# An Antibody Fv Against an Enterococcus DUF3892 Protein

The surface covered by our antibody was a helix, the loop that followed it, and a neighbouring hydrophobic patch, with charged side chains around the rim. It belonged to a DUF3892 domain-containing protein from Enterococcus. Every structure and outcome here was computed, with binding predicted from a model's score for the interface and never measured.

Target sequence: MARATKIRMNDSKGFSNDVTEIKDIYLTGVKQPAYYSKESIYDFIKGGNTVDVNIYPYPKLIPAMRNGQRYVRSEPNDTPNDNLLKLPRD

Starting Fv: VH: EVQLVESGAEVKKPGSSVKVSCKASGYTFSRHVIHWVRQAPGQGLEWMGGIFPLFDVTYYAQKFQGRVTITADESTSTAYMELSSLRSEDTAVYYCARSVGSEEDVVVVWGQGTTVTVSS VL: QSALTQPASVSGSLGQSVTISCTGTSSDIGRYGYVSWYQQHPGKAPNLMIYETTRASGVSNRFSGSKSGNTASLTISGLQAEDEADYYCSSATSSDTRVFGGGTKLTVL

Here is the predicted structure of the unmutated complex.
């Protein structure tokens, strides 16, 4: 099972609460754990694969699009911020 | 143009293995899932497994776990499916298929199919 | 636990509409989705018709897809002779796999 454990934000967006400002995401549960671009993770999920967010209760990532830009977000919950944004930031 | 070209038909004996290749062209090979789907004569479609080459992540249908190995060679843009311990019920057409992905067009691309016949 | 349920066959007259159902569970259609509908004519590879509720490129607007709870549906309006084929649904699952329905033979009367 691939799992998102850390995020990196776009330049000068380190404190953003906008999930579309995530640049890449560190994945474990793949052959080479590393940072992967949000667009490549979008493609992985679109092909029918699952990525969990490493924050209880481990929601899955879903593919999303904004103004032609491919990105990923966690499935919705009752909080105002996306669980993906709660991961440690490099 | 996106294309998937599979290797040629195979005739195999029970207990042996078969390895089918699927050469991809016309897109970024590493950024799309390749699925393997088989169809026995007169039967429905059966998903066997899939690979996402960029992450080198492979998933298998539980039915085939332990008998199927799916790999990809990025340098040749080729995916492989190897099925071992063949039985007569493995006689089928084996397809590779490229998933819907980042492309603007909503398209799944199929290989032409590889007929594998398992007989004594 | 992975098989999607489709009717074995459906039929309709030229010009009419038919709907093919595909029923799964909360472990596939109901949560993981990425439901796809494929048309297959004899001797040919399958052809994507619907991805989720979006028509595949080049597919007639006579084809539409919908999903509600654990059931997905393919509707074909204005039936034509060439619509006579086998139709399969598929879905992602909770175990990072895909599953197909058993297929539905559509007969155009």
């Amino acid at each position: 099972m691939a799992r998102a454990t850390k995020i990196r934000m776009n330049d000068s967006k380190g404190f953003s609460n906008d999930v579309t400002e995530i640049k890449d995401i560190y994945l474990t549960g793949v052959k080479q754990p590393a940072y992967y671009s949000k667009e490549s993770i979008y493609d992985f999920i679109k092909g029918g694969n699952t990525v969990d967010v490493n924050i209880y209760p481990y929601p899955k990532l879903i593919p999303a699009m904004r103004n032609g830009q491919r990105y990923v977000r966690s499935e919705p919950n009752d909080t105002p911020n996306d669980n993906l944004l709660k991961l440690p930031r490099d | 143009e996106v294309q998937l070209v599979e290797s040629g038909a195979e005739v195999k004996k029970p207990g042996s293995s078969v390895k089918v290749s699927c050469k991809a062209s016309g897109y970024t090979f590493s950024r799309h899932v390749i699925h393997w789907v088989r169809q026995a004569p007169g039967q429905g479609l059966e998903w066997m497994g899939g690979i996402f080459p960029l992450f080198d992540v492979t998933y298998y249908a539980q039915k085939f776990q332990g008998r199927v190995t799916i790999t990809a060679d990025e340098s040749t843009s080729t995916a492989y499916m190897e099925l071992s311990s063949l039985r007569s019920e493995d006689t089928a057409v084996y397809y590779c298929a490229r998933s819907v992905g980042s492309e603007e067009d909503v398209v799944v691309v199929w290989g032409q199919g590889t007929t594998v016949t398992v007989s004594s | 636990q992975s098989a999607l349920t489709q009717p074995a066959s459906v039929s309709g007259s030229l010009g009419q509409s038919v709907t093919i159902s595909c029923t799964g569970t909360s472990s596939d259609i109901g949560r993981y989705g990425y439901v796809s509908w494929y048309q297959q004519h004899p001797g040919k590879a399958p052809n994507l018709m619907i991805y989720e509720t979006t028509r595949a490129s080049g597919v007639s607007n006579r084809f539409s897809g919908s999903k509600s709870g654990n059931t997905a549906s393919l509707t074909i309006s204005g039936l034509q002779a060439e619509d006579e084929a086998d139709y399969y649904c598929s879905s992602a699952t909770s175990s990072d796999t895909r599953v197909f329905g058993g297929g539905t033979k559509l007969t155009v009367l």

Numbering ran sequentially along each chain, without an antibody scheme. At the outset, CDR-H2 lay against target Tyr36 and Phe44, CDR-H1 met target Asp43 and Gly47, and the light chain reached target Lys46 and Thr50. A script chose the changes, building each mutant on the best design so far, the incumbent.

## 1. Heavy-chain Ile34Met + Phe52Tyr

Heavy-chain Phe52 rested against target Asp43 and Phe44, while heavy-chain Ile34 made no lasting contact. Predicted binding was improved, and this mutant became the incumbent. Tyr52 kept the packing and added a hydrogen bond to the backbone of target Ser40. Its hydroxyl was a plausible source of the gain, although neither change was tested alone.

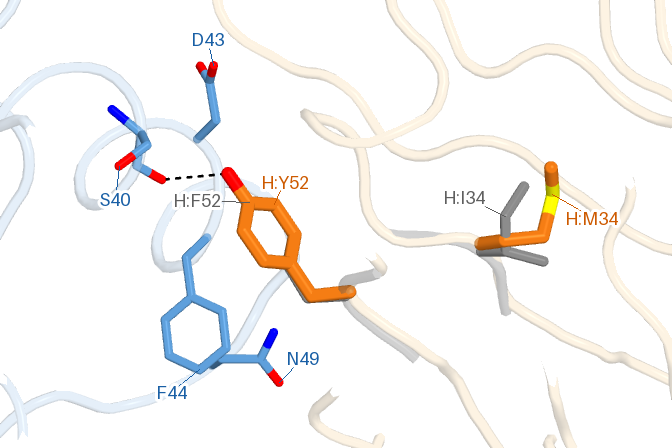
Heavy-chain Ile34Met + Phe52Tyr with target Ser40, Asp43 and Phe44, old side chains in gray, new ones in orange and target residues in blue. In every panel, a dashed line is a polar contact in that particular model; a bond that most other predictions lack is treated as absent in the text.

## 2. Heavy-chain Val100Glu + light-chain Ser94Arg

Heavy-chain Val100 grazed target Lys46 and Gly47, and light-chain Ser94 grazed target Met1. The pair was predicted to weaken binding greatly, and the antibody could no longer be placed reliably. Such faint contacts explained little, though either new charge may have been hard to accommodate.

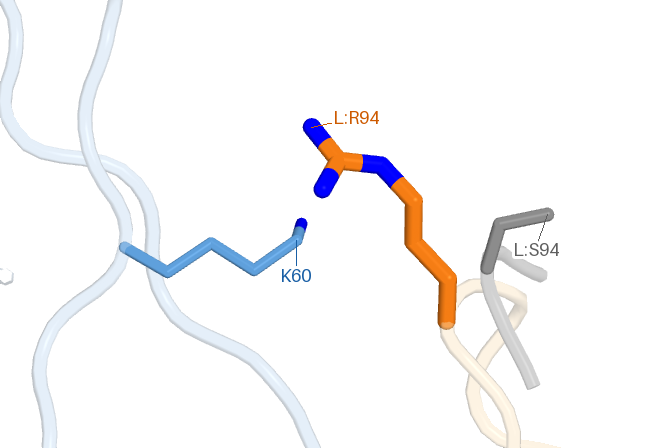
Light-chain Ser94Arg with target Lys60.

## 3. Light-chain Tyr51Glu + Arg98Thr

Light-chain Tyr51, a framework residue, lay against target Lys46 and hydrogen-bonded to its backbone; light-chain Arg98 brushed target Gly47 and Gly48. The mutant was far inferior by the score. The antibody shifted, with Glu51 forming a salt bridge to target Lys46, hydrogen-bonding to target Tyr42 and touching target Met65. Apparently a new charge pair could not make up for the original fit.

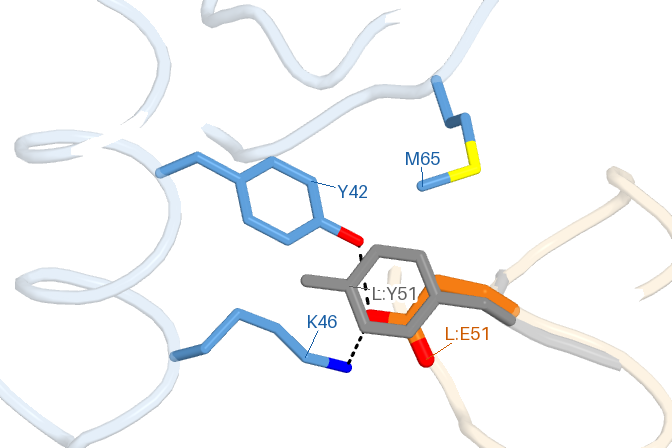
Light-chain Tyr51Glu with target Tyr42, Lys46 and Met65, the old binder overlaid on the new pose.

## 4. Heavy-chain Phe55Leu + Asp56Glu

Heavy-chain Phe55 sat among target Leu27, Val30, Tyr36, Ser40, Ile41 and Phe44, and its neighbour Asp56 formed a salt bridge with target Lys31. Predicted binding was sharply reduced, and no dependable arrangement emerged. Leucine may have filled the patch poorly, or the longer glutamate may have misplaced the charge.

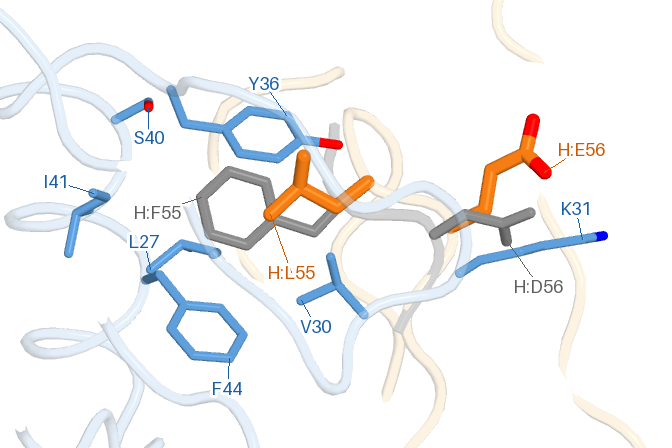
Heavy-chain Phe55Leu + Asp56Glu, overlaid on the earlier pose, with target Lys31, Tyr36 and Phe44.

## 5. Heavy-chain Arg31Ser + Tyr52Phe + Val57Ala

Heavy-chain Arg31 paired with target Asp43, heavy-chain Tyr52 bonded to the backbone of target Ser40, and heavy-chain Val57 touched target Val30 and Phe44. Trimming all three was predicted to be strongly deleterious, leaving the geometry uncertain. Phenylalanine had served in the starting design, so suspicion fell more on the lost charge and the smaller side chain at 57.

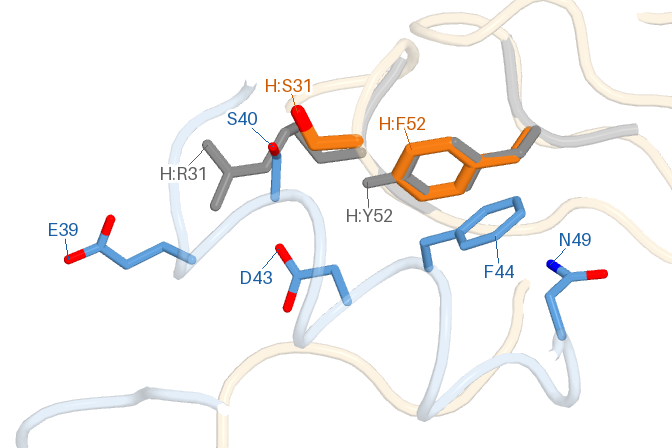
Heavy-chain Arg31Ser + Tyr52Phe with target Glu39, Ser40, Asp43 and Phe44.

## 6. Heavy-chain Phe55Tyr + Val100Thr + Glu103Asp

On the heavy chain, Phe55 occupied the hydrophobic patch, Val100 skimmed target Lys46 and Gly47, and Glu103 had no regular partner. The mutant was much inferior by the score and gave no trustworthy complex. Burying a hydroxyl among nonpolar groups could have been costly, but the other changes might have contributed.

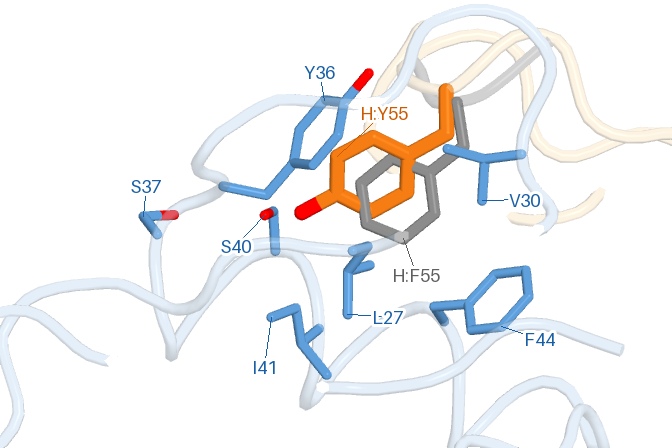
Heavy-chain Phe55Tyr, overlaid on the earlier pose, with target Leu27, Tyr36, Ile41 and Phe44.

## 7. Heavy-chain Arg31Ser + Phe55Ile + Val57Ala

Heavy-chain Arg31 supplied the salt bridge to target Asp43, while heavy-chain Phe55 and Val57 shared target Val30 and Phe44. These changes were predicted to weaken binding severely. With no reliable structure to inspect, we could only infer that giving up a charge pair and hydrophobic bulk together was too much.

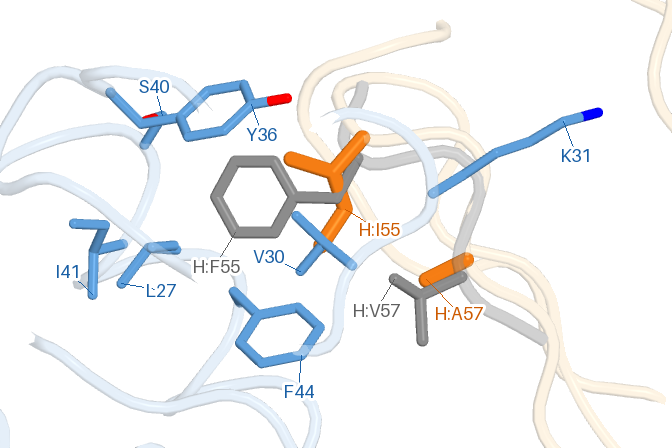
Heavy-chain Phe55Ile + Val57Ala, overlaid on the earlier pose, with target Val30, Tyr36 and Phe44.

## 8. Heavy-chain Tyr52Lys

The ring of heavy-chain Tyr52 lay on target Asp43 and Phe44, its hydroxyl reaching target Ser40. Predicted binding was greatly reduced, and the antibody's placement became doubtful. Lysine might have seemed a good partner for the aspartate, but a flexible, charged chain probably could not replace a flat ring against the helix.

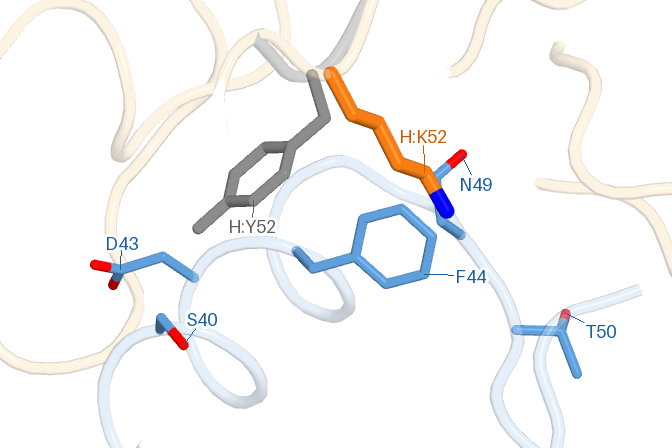
Heavy-chain Tyr52Lys, overlaid on the earlier pose, with target Ser40, Asp43 and Phe44.

## 9. Heavy-chain Val57Met + Gly101Gln

Heavy-chain Val57 leaned on target Val30 and Phe44; heavy-chain Gly101 lightly met target Tyr42, Asp43 and Lys46. Enlarging both was predicted to be highly deleterious, and the interface was left unresolved. Crowding at either site was possible, as was the loss of a loop shape that needed glycine.

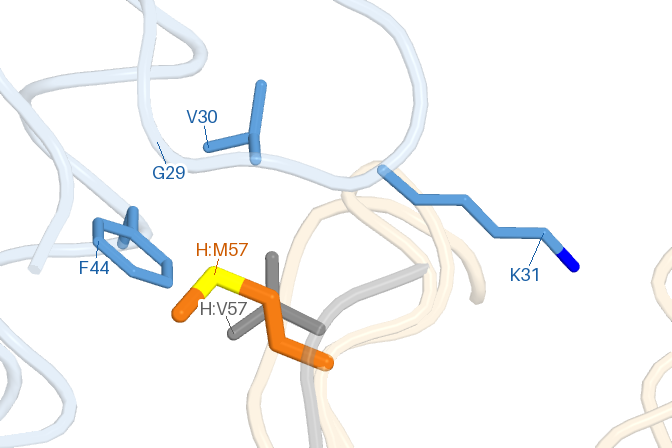
Heavy-chain Val57Met with target Val30, Lys31 and Phe44.

## 10. Heavy-chain Leu54Ile + Asp56Tyr + light-chain Tyr34Phe

Heavy-chain Leu54 brushed target Tyr36 and Ser40, heavy-chain Asp56 paired with target Lys31, and light-chain Tyr34 contacted target Ile45 and Pro63. By the score this mutant was far inferior, with no credible placement. Removing the salt bridge was the most drastic step chemically, though the two conservative changes could not be cleared.

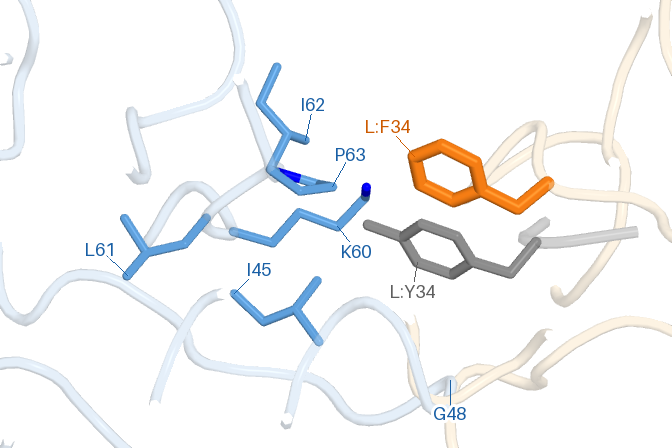
Light-chain Tyr34Phe, overlaid on the earlier pose, with target Ile45, Gly48 and Pro63.

## 11. Light-chain Tyr32Asp

Light-chain Tyr32 made only glancing contact with target Thr50 and Lys60. The change was predicted to weaken binding markedly, and no convincing complex appeared despite the nearby lysine. The contacts did not account for so large a loss; perhaps the ring supported the shape of CDR-L1.

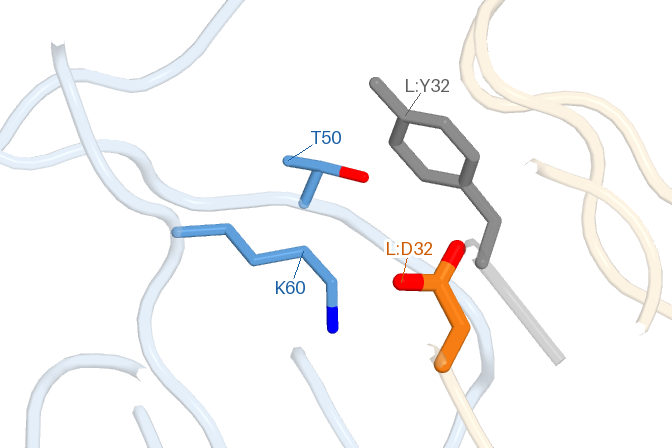
Light-chain Tyr32Asp, overlaid on the earlier pose, with target Thr50 and Lys60.

## 12. Heavy-chain Ser102Gln

Heavy-chain Ser102, in CDR-H3, hydrogen-bonded through its backbone to target Asp43 and Arg70, and through its hydroxyl to that same aspartate. Predicted binding was steeply reduced, with no settled orientation. Glutamine could also form hydrogen bonds, but was probably too long for a site where the backbone approached so closely.

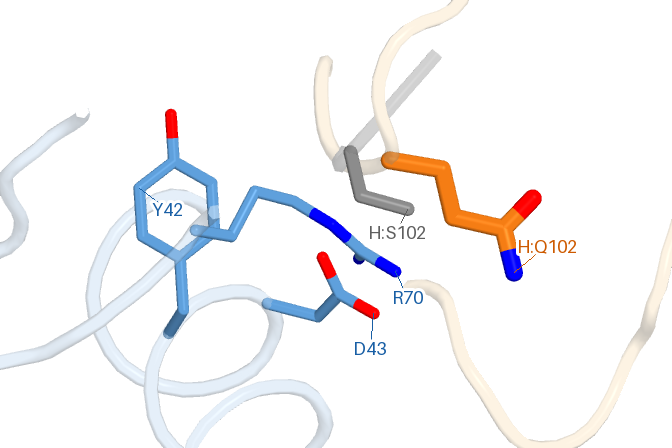
Heavy-chain Ser102Gln with target Tyr42, Asp43 and Arg70.

## 13. Heavy-chain Val33Asn

Heavy-chain Val33, in CDR-H1, rested on target Gly47 at the end of the helix. The change was predicted to strengthen binding, and this mutant replaced the first as the incumbent.

Asn33 hydrogen-bonded to the backbone of target Gly47 and to target Asn49. Around it, heavy-chain His35 lost its bond to that glycine's backbone and light-chain Arg98 gained one. A helix end leaves backbone carbonyls exposed, which likely explained why a small amide suited this spot better than valine.

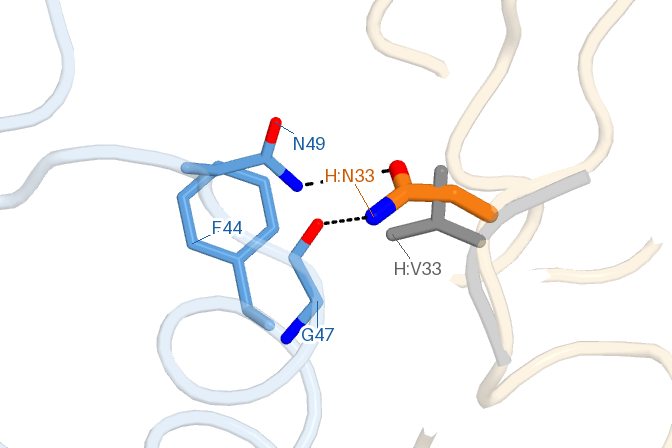
Heavy-chain Val33Asn with target Phe44, Gly47 and Asn49.

## 14. Heavy-chain Arg31Asn + Phe55Met

Heavy-chain Arg31 touched target Glu39 and Ser40 and paired with target Asp43, but lay near the like charge of target Arg70. Heavy-chain Phe55 still filled the hydrophobic patch. Predicted binding was essentially unchanged, so the incumbent stayed.

Asn31 scarcely reached the aspartate, while Met55 retained target Leu27, Tyr36, Ser40 and Phe44. Elsewhere, light-chain Arg31 gained a salt bridge to target Glu75. Flexible methionine seemed a workable substitute for the ring, and relief from charge repulsion may have offset the lost heavy-chain salt bridge.

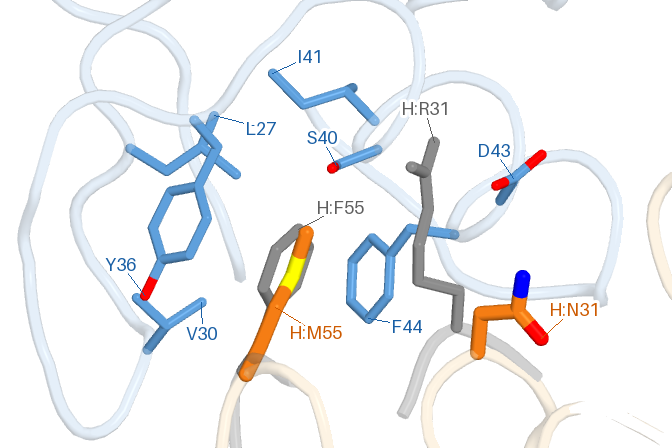
Heavy-chain Arg31Asn + Phe55Met with target Leu27, Tyr36, Asp43 and Phe44.

## 15. Heavy-chain Ser99Thr + Val100Pro + light-chain Ser94Asp

All three sat at the margins: heavy-chain Ser99 by target Gly47, heavy-chain Val100 by target Lys46 and Gly47, and light-chain Ser94 by target Met1. The mutant was superior by the score and became the incumbent.

Of the new residues, only Pro100 even grazed the target. However, heavy-chain Val57 regained target Phe44 and heavy-chain Tyr59 hydrogen-bonded to target Asn49, while heavy-chain Tyr52 lost its bond to target Ser40. Proline may have stiffened CDR-H3 and adjusted the fit, but its effect was not isolated.

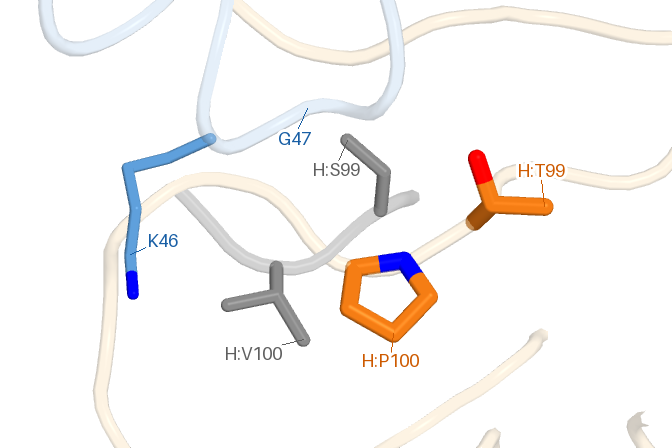
Heavy-chain Ser99Thr + Val100Pro with target Lys46 and Gly47.

## 16. Heavy-chain Arg31Lys + Val107Thr + light-chain Ser95Gly

Heavy-chain Arg31 held its salt bridge to target Asp43, whereas heavy-chain Val107 and light-chain Ser95 had no persistent contacts. The combination was predicted to be beneficial and was carried forward. Lys31 preserved the bridge, Gly95 just reached target Met1, and light-chain Tyr34 settled against target Gly48. These small differences did not reveal which change helped.

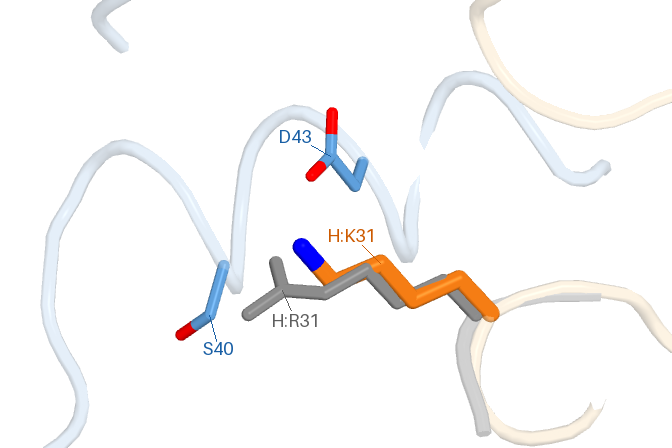
Heavy-chain Arg31Lys with target Ser40 and Asp43.

## 17. Heavy-chain Val57Leu + Gly101Phe + light-chain Thr53Asn

Heavy-chain Val57 touched target Val30 and Phe44, heavy-chain Gly101 skimmed target Lys46 and Gly47, and light-chain Thr53 had no steady partner. Predicted binding was heavily reduced.

Leu57 kept only target Phe44, and Phe101 pressed against target Asp43. That aspartate lost both its salt bridge with heavy-chain Lys31 and its hydrogen bond with heavy-chain Ser102, suggesting that the new ring had displaced better-suited polar partners.

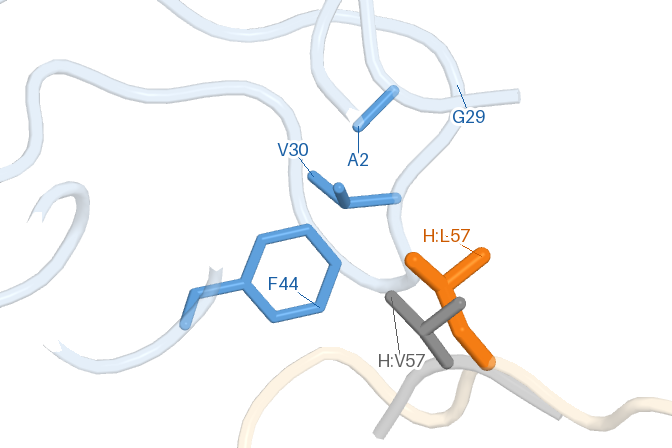
Heavy-chain Val57Leu with target Val30 and Phe44.

## 18. Heavy-chain Tyr52Arg

By now heavy-chain Tyr52 simply lay against target Phe44. Arginine was predicted to be strongly deleterious, and the complex could not be modelled with confidence. Like lysine before it, it suggested that this position needed a neutral ring more than a positive charge.

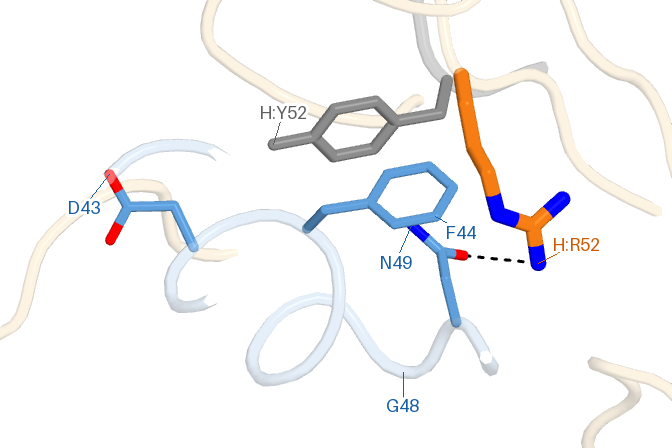
Heavy-chain Tyr52Arg with target Asp43, Phe44 and Asn49.

## What the predictions favored

The best design was mutant 16, far superior to the start by the score and with a confidently predicted interface. It carried heavy-chain Arg31Lys + Val33Asn + Ile34Met + Phe52Tyr + Ser99Thr + Val100Pro + Val107Thr and light-chain Ser94Asp + Ser95Gly.

Final Fv: VH: EVQLVESGAEVKKPGSSVKVSCKASGYTFSKHNMHWVRQAPGQGLEWMGGIYPLFDVTYYAQKFQGRVTITADESTSTAYMELSSLRSEDTAVYYCARTPGSEEDVTVVWGQGTTVTVSS VL: QSALTQPASVSGSLGQSVTISCTGTSSDIGRYGYVSWYQQHPGKAPNLMIYETTRASGVSNRFSGSKSGNTASLTISGLQAEDEADYYCSSATDGDTRVFGGGTKLTVL

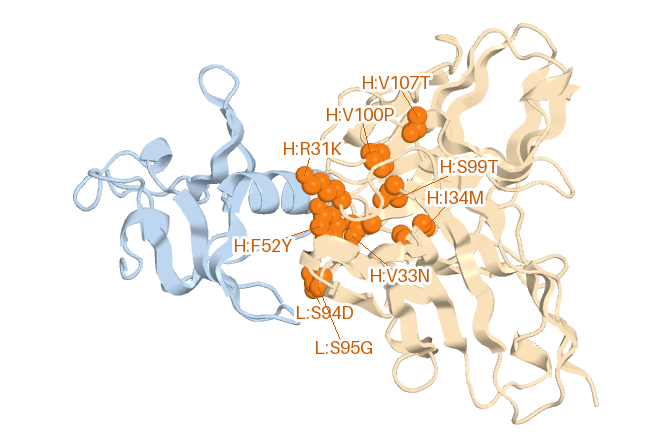
The whole final complex, with the target in pale blue, the binder in pale orange and side chains that differ from the start as orange spheres.

The predictions favored a hydrophobic centre over target Leu27, Tyr36, Ile41 and Phe44. The heavy chain supplied it with an aromatic ring at 52, phenylalanine at 55 and a compact valine at 57. Methionine at 55 was tolerated in one combination; leucine, isoleucine and tyrosine appeared there only in much poorer mutants, always alongside other changes.

Around that centre, they favored closely fitted polar partners. Heavy-chain Asn33, the only change to improve predicted binding when made alone, met target Gly47 and Asn49. Heavy-chain Ser102 and Lys31 served target Asp43, although the charge at 31 appeared negotiable. Heavy-chain Asp56 paired with target Lys31, and light-chain Asp96 and Arg98 hydrogen-bonded to the loop after the helix.

They argued most directly against a positive charge at heavy-chain 52, the longer glutamine at heavy-chain 102, and aspartate in place of light-chain Tyr32. Less directly, they favored keeping light-chain Tyr51 and avoiding bulk at heavy-chain Gly101, where CDR-H3 passed close to the target's helix.